The starting design is an antibody Fv modelled against an aminotransferase class I/II-fold pyridoxal phosphate-dependent enzyme from Achromobacter, possibly just one domain of it.

Target: MPRNQAFQRRRDDCLDALNAIEGIHCRTPEGAFYLFPSCEGLIGRTTPQGRVLKSDVHVSQFFLEAAHVAVVPGSAFGAEGYFRISFATSDERLAQACKRLRDTCDTLD

Starting design: VH: QVQLKESGPGLVAPSQSLSITCTVSGFPLTGYLIHWVRQPPGKGLEWLGVIGNGIPLEYNSALMSRLSINRDNSKSQVFLKLNSLQTDDTAIYYCAREETRDGILLDYWGQGTLVTVSA VL: DIQMTQSPASLSASVGETVTITCRASENIDFFVAWYQHKQGKSPQLLVYNADDLAEGVPSRFSGSGSGTQFSLKINSLQPEDFGSYYCQHLDTFIVTFGGGTKLEIK

Co-folded model of the target and the binder:
Amino acid sequence: MPRNQAFQRRRDDCLDALNAIEGIHCRTPEGAFYLFPSCEGLIGRTTPQGRVLKSDVHVSQFFLEAAHVAVVPGSAFGAEGYFRISFATSDERLAQACKRLRDTCDTLD
Amino acid sequence: QVQLKESGPGLVAPSQSLSITCTVSGFPLTGYLIHWVRQPPGKGLEWLGVIGNGIPLEYNSALMSRLSINRDNSKSQVFLKLNSLQTDDTAIYYCAREETRDGILLDYWGQGTLVTVSA
Amino acid sequence: DIQMTQSPASLSASVGETVTITCRASENIDFFVAWYQHKQGKSPQLLVYNADDLAEGVPSRFSGSGSGTQFSLKINSLQPEDFGSYYCQHLDTFIVTFGGGTKLEIK
């Protein structure tokens, strides 16, 4: 399979999966290997453990702890309320990551 | 022109701390992640950690109890501090910029600064 | 964590020979491998990224290949300036892993 075509499908699948999550909105990316979703719709929500997500940093920590998905908080780039997620990995790992993020976000509130 | 330059103490005694400054120019520091890497004599490259815009994102787990990374945007500088020095902390220390648009890699590196830990 | 196992640890070759250095990832990392040259007294220099993309200014005698878990760096027509150490590297979100390195000595 041509590398660029397969990678674009991977990107588009991940984009669709993220946009299906309540509180997450992601536009078509400028970069080749990352998505920059907004998590502003998750800020203010409460985890099953009672923790209020007050920032993209808190959201990113929640994704790591509960979903086992590492992302970069947008505050690391001066883009508060966003996060960076890489799709520079295998198709299977990316699909699992997207599923875990959805399941984890479904536990909020 | 993109440049990174490390400045460090040279010689430091065991049990003390080292501090290294990475000064950057030619790009807006606020938009990039900066990594620290070291090479002990006769050994390979060892990743130490990474910082974003005032947020340290991750440290090498073997060193995290002794290691901190900070930055000062007004001076275009990133700082590495390593406490409780041991002789095997002797190394050349590098800072490097993460490039994220065309690939997942470290595209620009500083010249490196040698830190020797010796009594 | 993903581990990168590089071989050989050291290699001797003559000017004009072709050498190959390999790197194995502990998991499928697709094509997300970079290769660096590190000469004593200099900073590491990017040679190859995305497994087979040659960095700007790097001589065409260098090439990379591989995908999944197996990767190679090839140097054709070895030159005296090519001696030094070589490292493969993977970056997973924000965690960098280097291979153990290969010291290339010119006979």
């Amino acid at each position: 399979m041509p590398r660029n075509q397969a990678f674009q499908r991977r990107r588009d699948d991940c984009l669709d999966a993220l946009n299906a999550i309540e509180g997450i909105h992601c536009r078509t990316p400028e970069g080749a290997f990352y998505l920059f979703p907004s998590c502003e719709g998750l800020i203010g929500r409460t985890t099953p453990q009672g923790r209020v997500l007050k920032s993209d940093v808190h959201v990113s920590q929640f994704f790591l702890e509960a979903a086992h998905v590492a992302v970069v908080p947008g505050s690391a780039f001066g883009a508060e309320g966003y996060f960076r997620i890489s799709f520079a990995t295998s198709d299977e790992r990316l699909a699992q990551a997207c599923k875990r993020l959805r399941d984890t976000c479904d536990t909020l509130d | 022109q993109v440049q990174l330059k490390e400045s460090g103490p040279g010689l430091v005694a065991p049990s003390q701390s080292l501090s290294i400054t990475c000064t950057v120019s030619g790009f807006p520091l606020t938009g990039y992640l900066i990594h620290w890497v070291r090479q002990p004599p006769g050994k390979g490259l060892e990743w130490l950690g990474v910082i974003g815009n005032g947020i340290p994102l991750e440290y090498n787990s073997a060193l995290m109890s002794r290691l901190s990374i900070n930055r000062d945007n007004s001076k275009s500088q990133v700082f590495l501090k390593l406490n409780s020095l041991q002789t095997d902390d002797t190394a050349i220390y590098y800072c490097a910029r993460e490039e994220t648009r065309d690939g997942i890699l470290l595209d620009y590196w500083g010249q490196g600064t040698l830190v020797t830990v010796s009594a | 964590d993903i581990q990168m196992t590089q071989s050989p640890a050291s290699l001797s070759a003559s000017v004009g020979e072709t050498v190959t250095i390999t790197c194995r990832a502990s998991e499928n990392i697709d094509f997300f491998v970079a290769w660096y040259q590190h000469k004593q007294g200099k900073s590491p220099q990017l040679l190859v990224y995305n497994a087979d993309d040659l960095a700007e200014g790097v001589p065409s005698r260098f090439s990379g290949s591989g995908s999944g878990t197996q990767f190679s760096l090839k140097i054709n027509s070895l030159q005296p300036e090519d001696f030094g150490s070589y490292y493969c590297q993977h970056l997973d979100t924000f965690i960098v892993t280097f291979g153990g390195g290969t010291k290339l000595e010119i006979k």

Numbering runs sequentially along each chain. Binder residues carry VH or VL, and all others belong to the target.

VH CDR-H1 and CDR-H2 cover the target from Pro73 to Phe77, while CDR-H3 reaches Phe33 and Tyr34 and pairs VH Glu98 with Arg84. VL sets aromatic rings against Phe7, Phe33 and Val72, and offers acidic side chains to Arg3, Arg10 and Arg93.

All structures and outcomes here are a model's predictions, not laboratory measurements. Each candidate is built on and compared with the incumbent, the best design so far.

## Candidate 1

Q: What do VH T30I and VL F32M do?

A: Predicted affinity decreases. VH Ile30 gains a backbone hydrogen bond with Gly78. VL Met32 reaches Tyr34 but gives up the ring's contacts with Phe7 and Thr89, suggesting that a flexible chain fills this site less well.

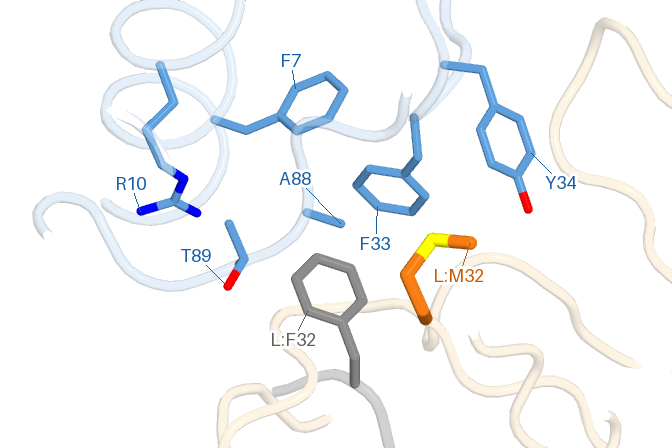
VL F32M near target Phe7, Phe33 and Thr89, with the old side chain gray, the new one orange and target residues blue. Only one of the repeated predictions is pictured each time, with dashes for its possible hydrogen bonds; the description keeps to bonds found in a majority of the models.

## Candidate 2

Q: How does VH L33Y/N53I fare?

A: It is strongly disfavored by the calculation. VH Leu33 lay against Phe77, and VH Asn53 shared a backbone hydrogen bond with Ala76. Crowding is possible, but the candidate cannot be placed reliably, so its contacts are unknown.

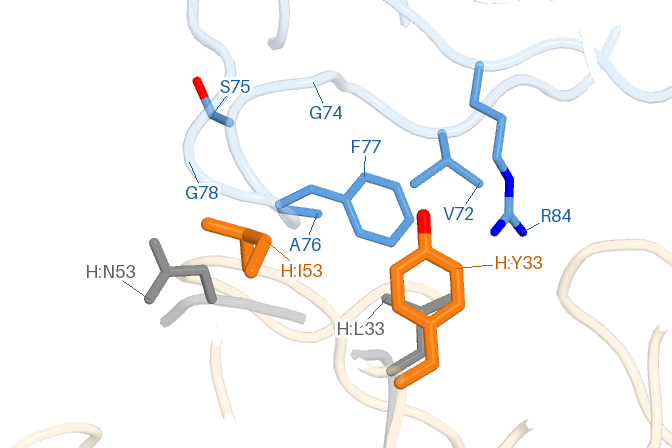
VH L33Y/N53I laid onto the earlier pose, near target Ala76 and Phe77.

## Candidate 3

Q: What about VH L33I with VL F31E?

A: The pair is expected to hurt. VH Ile33 shifts from Phe77 to Ala76. VL Phe31 rested against Arg3 and Phe7, whereas glutamate only grazes the target and forms no salt bridge. Either lost contact could matter.

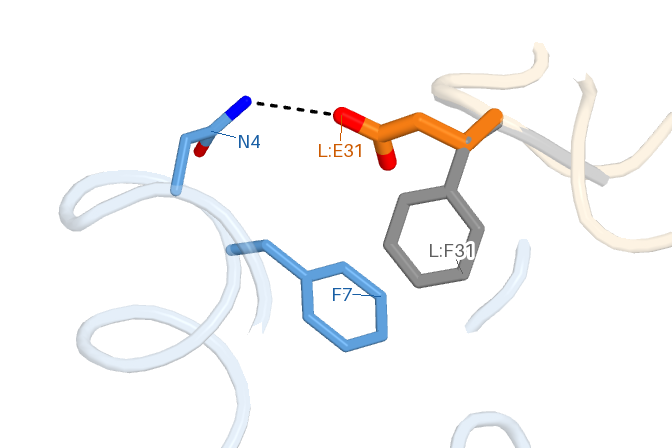
VL F31E near target Asn4 and Phe7, with the old binder laid onto the new pose.

## Candidate 4

Q: How does VH L33F/N53V/G103V compare?

A: Predicted affinity is lower. VH Phe33 adds Val72 and Ala76 to its Phe77 contact, but VH Val53 lacks the backbone hydrogen bond with Ala76. VH Val103, like the glycine, only brushes Phe33, and VH Ile104 leaves Ala88. The extra packing apparently fails to offset the losses.

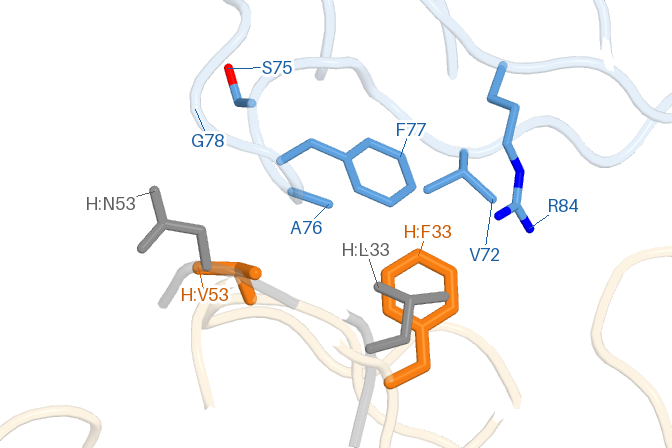
VH L33F/N53V near target Val72, Ala76 and Phe77.

## Candidate 5

Q: What follows from VH T30G/G31P/L33Q?

A: The set is predicted to be deleterious. VH Gln33 keeps the Phe77 contact and hydrogen-bonds to Arg84, while VL Thr93 loses its bond to that arginine. VH positions 30 and 31 stay peripheral, though glycine and proline may alter the loop's shape.

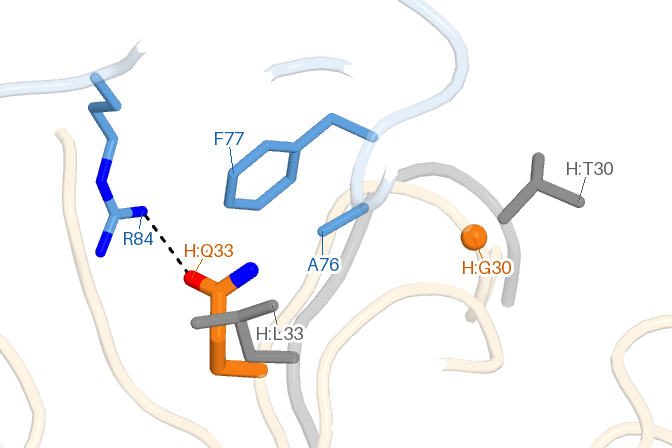
VH T30G/L33Q near target Ala76, Phe77 and Arg84.

## Candidate 6

Q: What happens with VH E98R/I104G and VL F94I?

A: Predicted affinity decreases sharply, and no dependable binding mode emerges. The edits put a positive charge where VH Glu98 paired with Arg84, remove the side chain covering Phe33 and Ala88, and take a ring away from Val72. Charge repulsion and lost packing are both plausible causes.

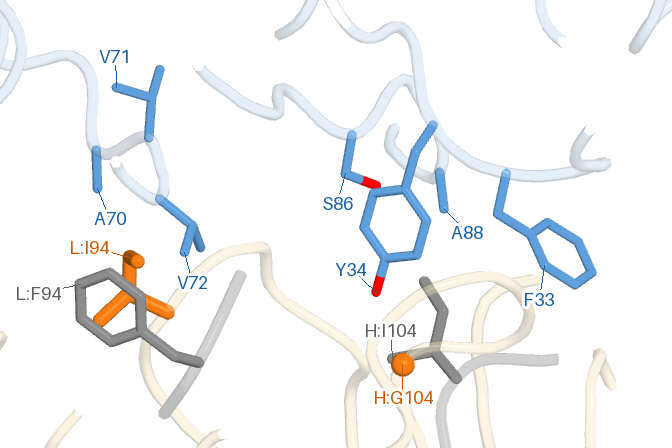
VH I104G and VL F94I near target Phe33, Val72 and Ala88.

## Candidate 7

Q: And VH E98M with VL F94I?

A: These edits are expected to hurt. Uncharged VH Met98 cannot keep the Arg84 salt bridge, and VL Ile94 hardly reaches Val72, where the ring sat. VL Thr93 also loses its bond to Arg84. A new bridge from VL Asp92 to Arg93 seems too little compensation.

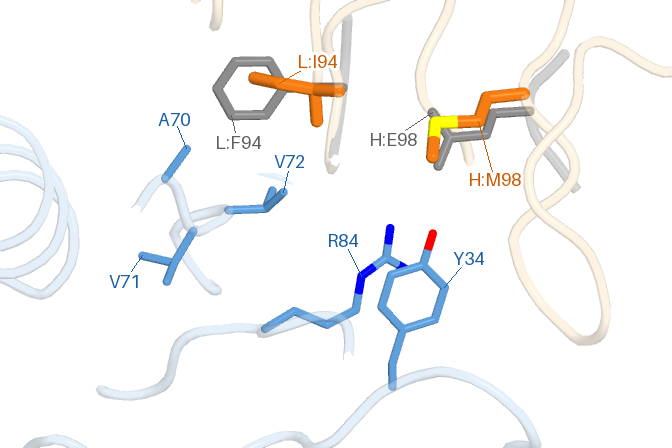
VH E98M and VL F94I near target Val72 and Arg84.

## Candidate 8

Q: How do VH L33Q/L57I and VL F32V perform?

A: Predicted affinity is far lower, with the placement uncertain. The original leucines covered Pro73, Ala76 and Phe77, while VL Phe32 spanned Phe7, Phe33, Ala88 and Thr89. Valine is probably too small for that span, though the edits cannot be separated.

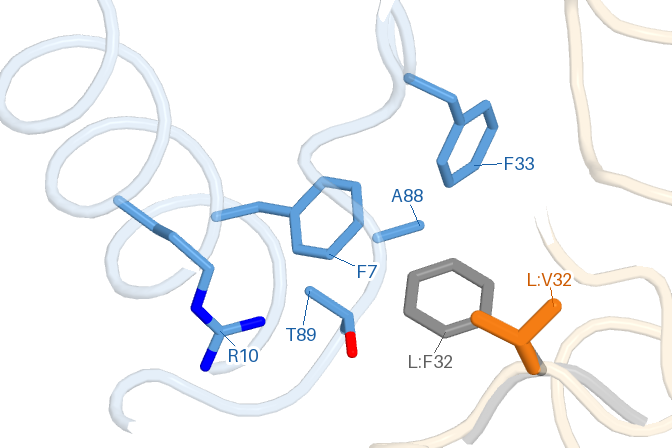
VL F32V near target Phe7, Phe33, Ala88 and Thr89.

## Candidate 9

Q: What is the effect of VH G103P with VL F32R/T93H?

A: The combination is predicted to be strongly deleterious and yields no trustworthy pose. Arginine brings charge to the ring's largely nonpolar site near Arg10. Histidine may crowd Ala70 and Val71, where VL Thr93 sat, and proline constrains a loop passing Phe33.

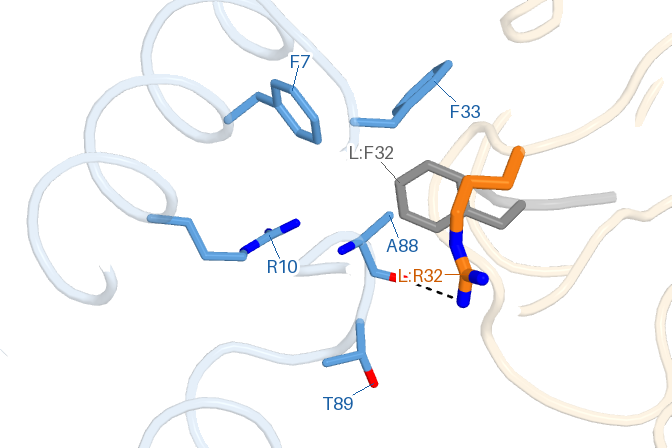
VL F32R near target Phe7, Arg10 and Phe33.

## Candidate 10

Q: Where do VH N53F and VL D30Y/F94I lead?

A: They are expected to hurt greatly, and the model finds no convincing arrangement. VL Tyr30 lacks the charge that paired with Arg10, VH Phe53 adds bulk where asparagine met Ala76, and the ring against Val72 is gone. Any of these could contribute.

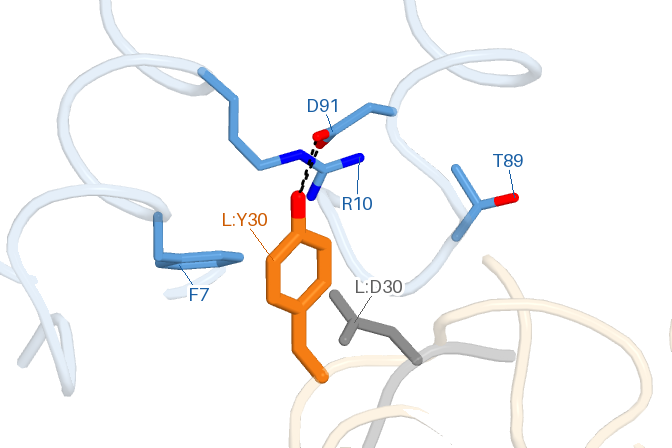
VL D30Y near target Phe7 and Arg10.

## Candidate 11

Q: What comes of VH N53G with VL D53N/T93V?

A: The set is predicted to be neutral, so the incumbent stays. VH Gly53 keeps the backbone bond with Ala76, which needs no side chain. VL Asn53 loses a faint Arg3 contact. VL Val93 retains Ala70 but drops Val71 and the Arg84 bond, perhaps offset by VL Asp92 pairing with Arg93.

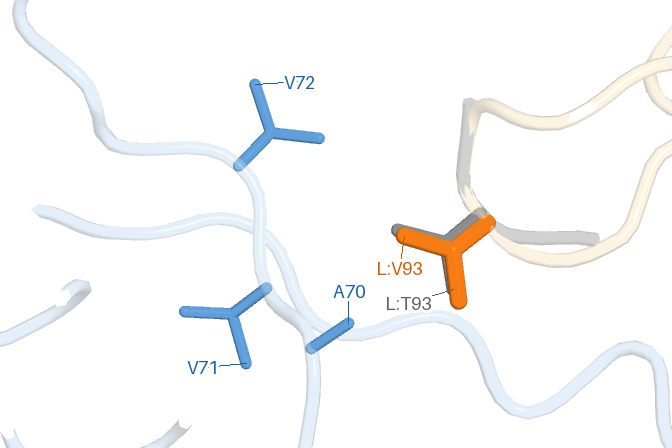
VL T93V near target Ala70, Val71 and Val72.

## Candidate 12

Q: How do VH E58D/R101E and VL F94Y fare?

A: Predicted affinity increases, making this the incumbent. VL Tyr94 keeps a ring against Val72 and extends to Ala70. VH position 58 stays off the target and VH position 101 remains marginal, although an acid may suit this arginine-bearing surface. Elsewhere, VL Asn28 meets Ser90 and VL Asp92 pairs with Arg93, while VL Phe31 leaves Phe7.

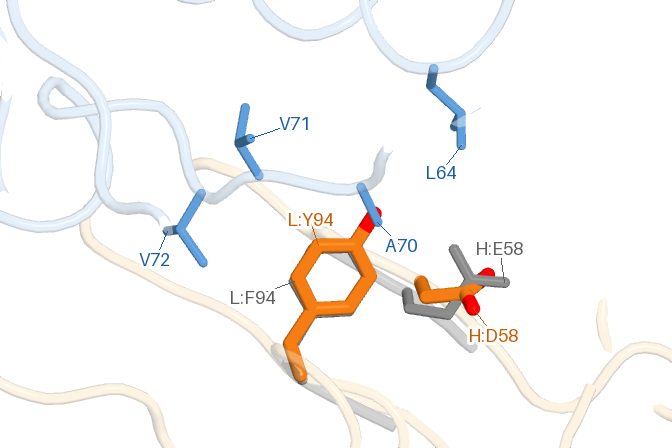
VH E58D and VL F94Y, with target Ala70 and Val72.

## Candidate 13

Q: What does VH T30L/T100D/L105T do?

A: It is favored by the calculation and becomes the incumbent. VH Leu30 settles against Phe77 and Gly78, which threonine only skimmed, probably thanks to its longer reach. VH Asp100 trades packing against Tyr34 for a backbone-mediated hydrogen bond, while VH position 105 remains out of contact. VH Asp102, VL Phe31 and VL Asn50 close around Phe33, though VH Ile104 loses Tyr34 and Ala88.

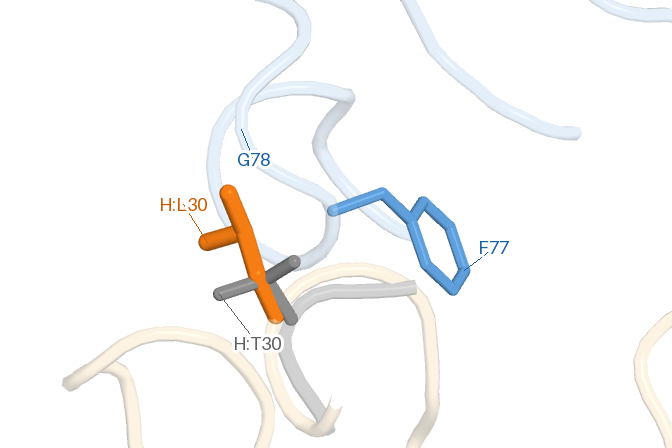
VH T30L near target Phe77 and Gly78.

## Candidate 14

Q: What about VH I55L/E99N?

A: The pair is expected to help and is carried forward. VH Leu55 keeps Ala76 and exchanges Ser75 for Pro73, whose nonpolar ring may be a better partner. VH position 99 has no lasting contact before or after, so any effect is probably indirect. VL Asp53 gains a salt bridge with Arg3, while VL Phe31 leaves Phe33.

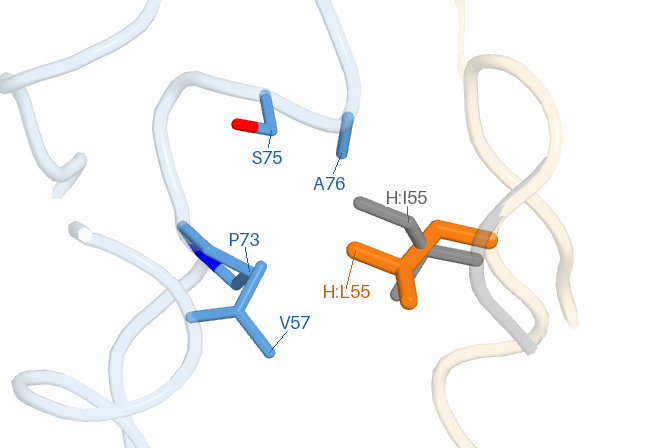
VH I55L near target Pro73, Ser75 and Ala76.

## Candidate 15

Q: How does VL E27Y/Y94F compare?

A: Predicted affinity is about the same, and the incumbent stands. VL Tyr27 lies against Arg93, which the incumbent's glutamate only grazes, but the VL Asp92 bridge disappears. VL Phe94 holds Val72 and loses Ala70, and VH Leu30 leaves Phe77. Gains and losses may cancel.

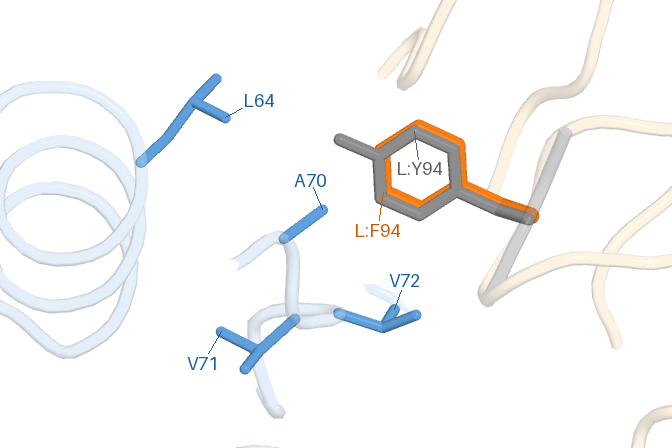
VL Y94F near target Ala70 and Val72.

## Candidate 16

Q: What results from VH L30S/L55I/E101D?

A: Predicted affinity is lower. Small, polar VH Ser30 loses the packing against Phe77 and Gly78, and VH Ile55 returns from Pro73 to Ser75. VH position 101 stays marginal with either acid. This supports the value of the leucines without isolating either.

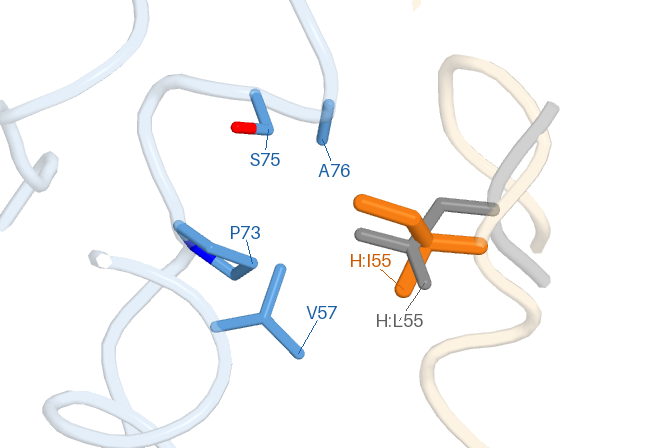
VH L55I near target Pro73, Ser75 and Ala76.

## The design and its target

Candidate 14 is best overall, with a confidently modelled interface and far higher predicted affinity than the start. It carries VH T30L/I55L/E58D/E99N/T100D/R101E/L105T and VL F94Y.

Final design: VH: QVQLKESGPGLVAPSQSLSITCTVSGFPLLGYLIHWVRQPPGKGLEWLGVIGNGLPLDYNSALMSRLSINRDNSKSQVFLKLNSLQTDDTAIYYCARENDEDGITLDYWGQGTLVTVSA VL: DIQMTQSPASLSASVGETVTITCRASENIDFFVAWYQHKQGKSPQLLVYNADDLAEGVPSRFSGSGSGTQFSLKINSLQPEDFGSYYCQHLDTYIVTFGGGTKLEIK

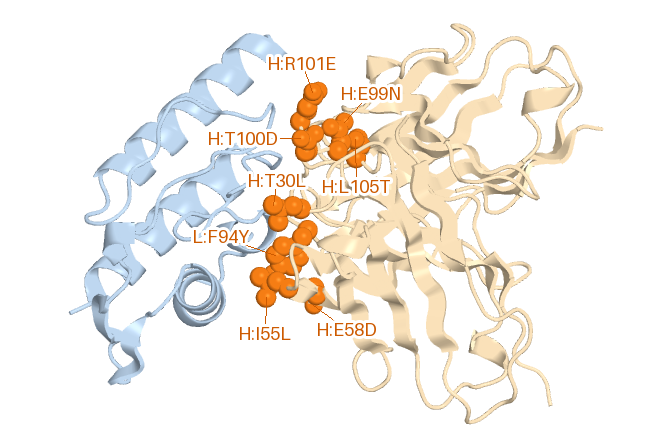
The whole final complex, target pale blue and binder pale orange, with side chains that differ from the start as orange spheres.

Because edits came in groups, individual preferences are inferences. The predictions favor leucines at VH 30, 33, 55 and 57 over the target's Val72 to Gly78 stretch, with asparagine or glycine at VH 53 preserving the backbone bond to Ala76. They favor phenylalanines at VL 31 and 32 around Phe7, VH Ile104 against Phe33, and tyrosine or phenylalanine at VL 94 against Val72. Acidic partners suit the arginines: VH Glu98 for Arg84, VL Asp30 for Arg10, VL Asp52 and VL Asp53 for Arg3, and VL Asp92 for Arg93.

The predictions disfavor combinations that remove those rings, replace VH Leu33, put bulky or beta-branched side chains at VH 53, or take the negative charge from VH 98 or VL 30.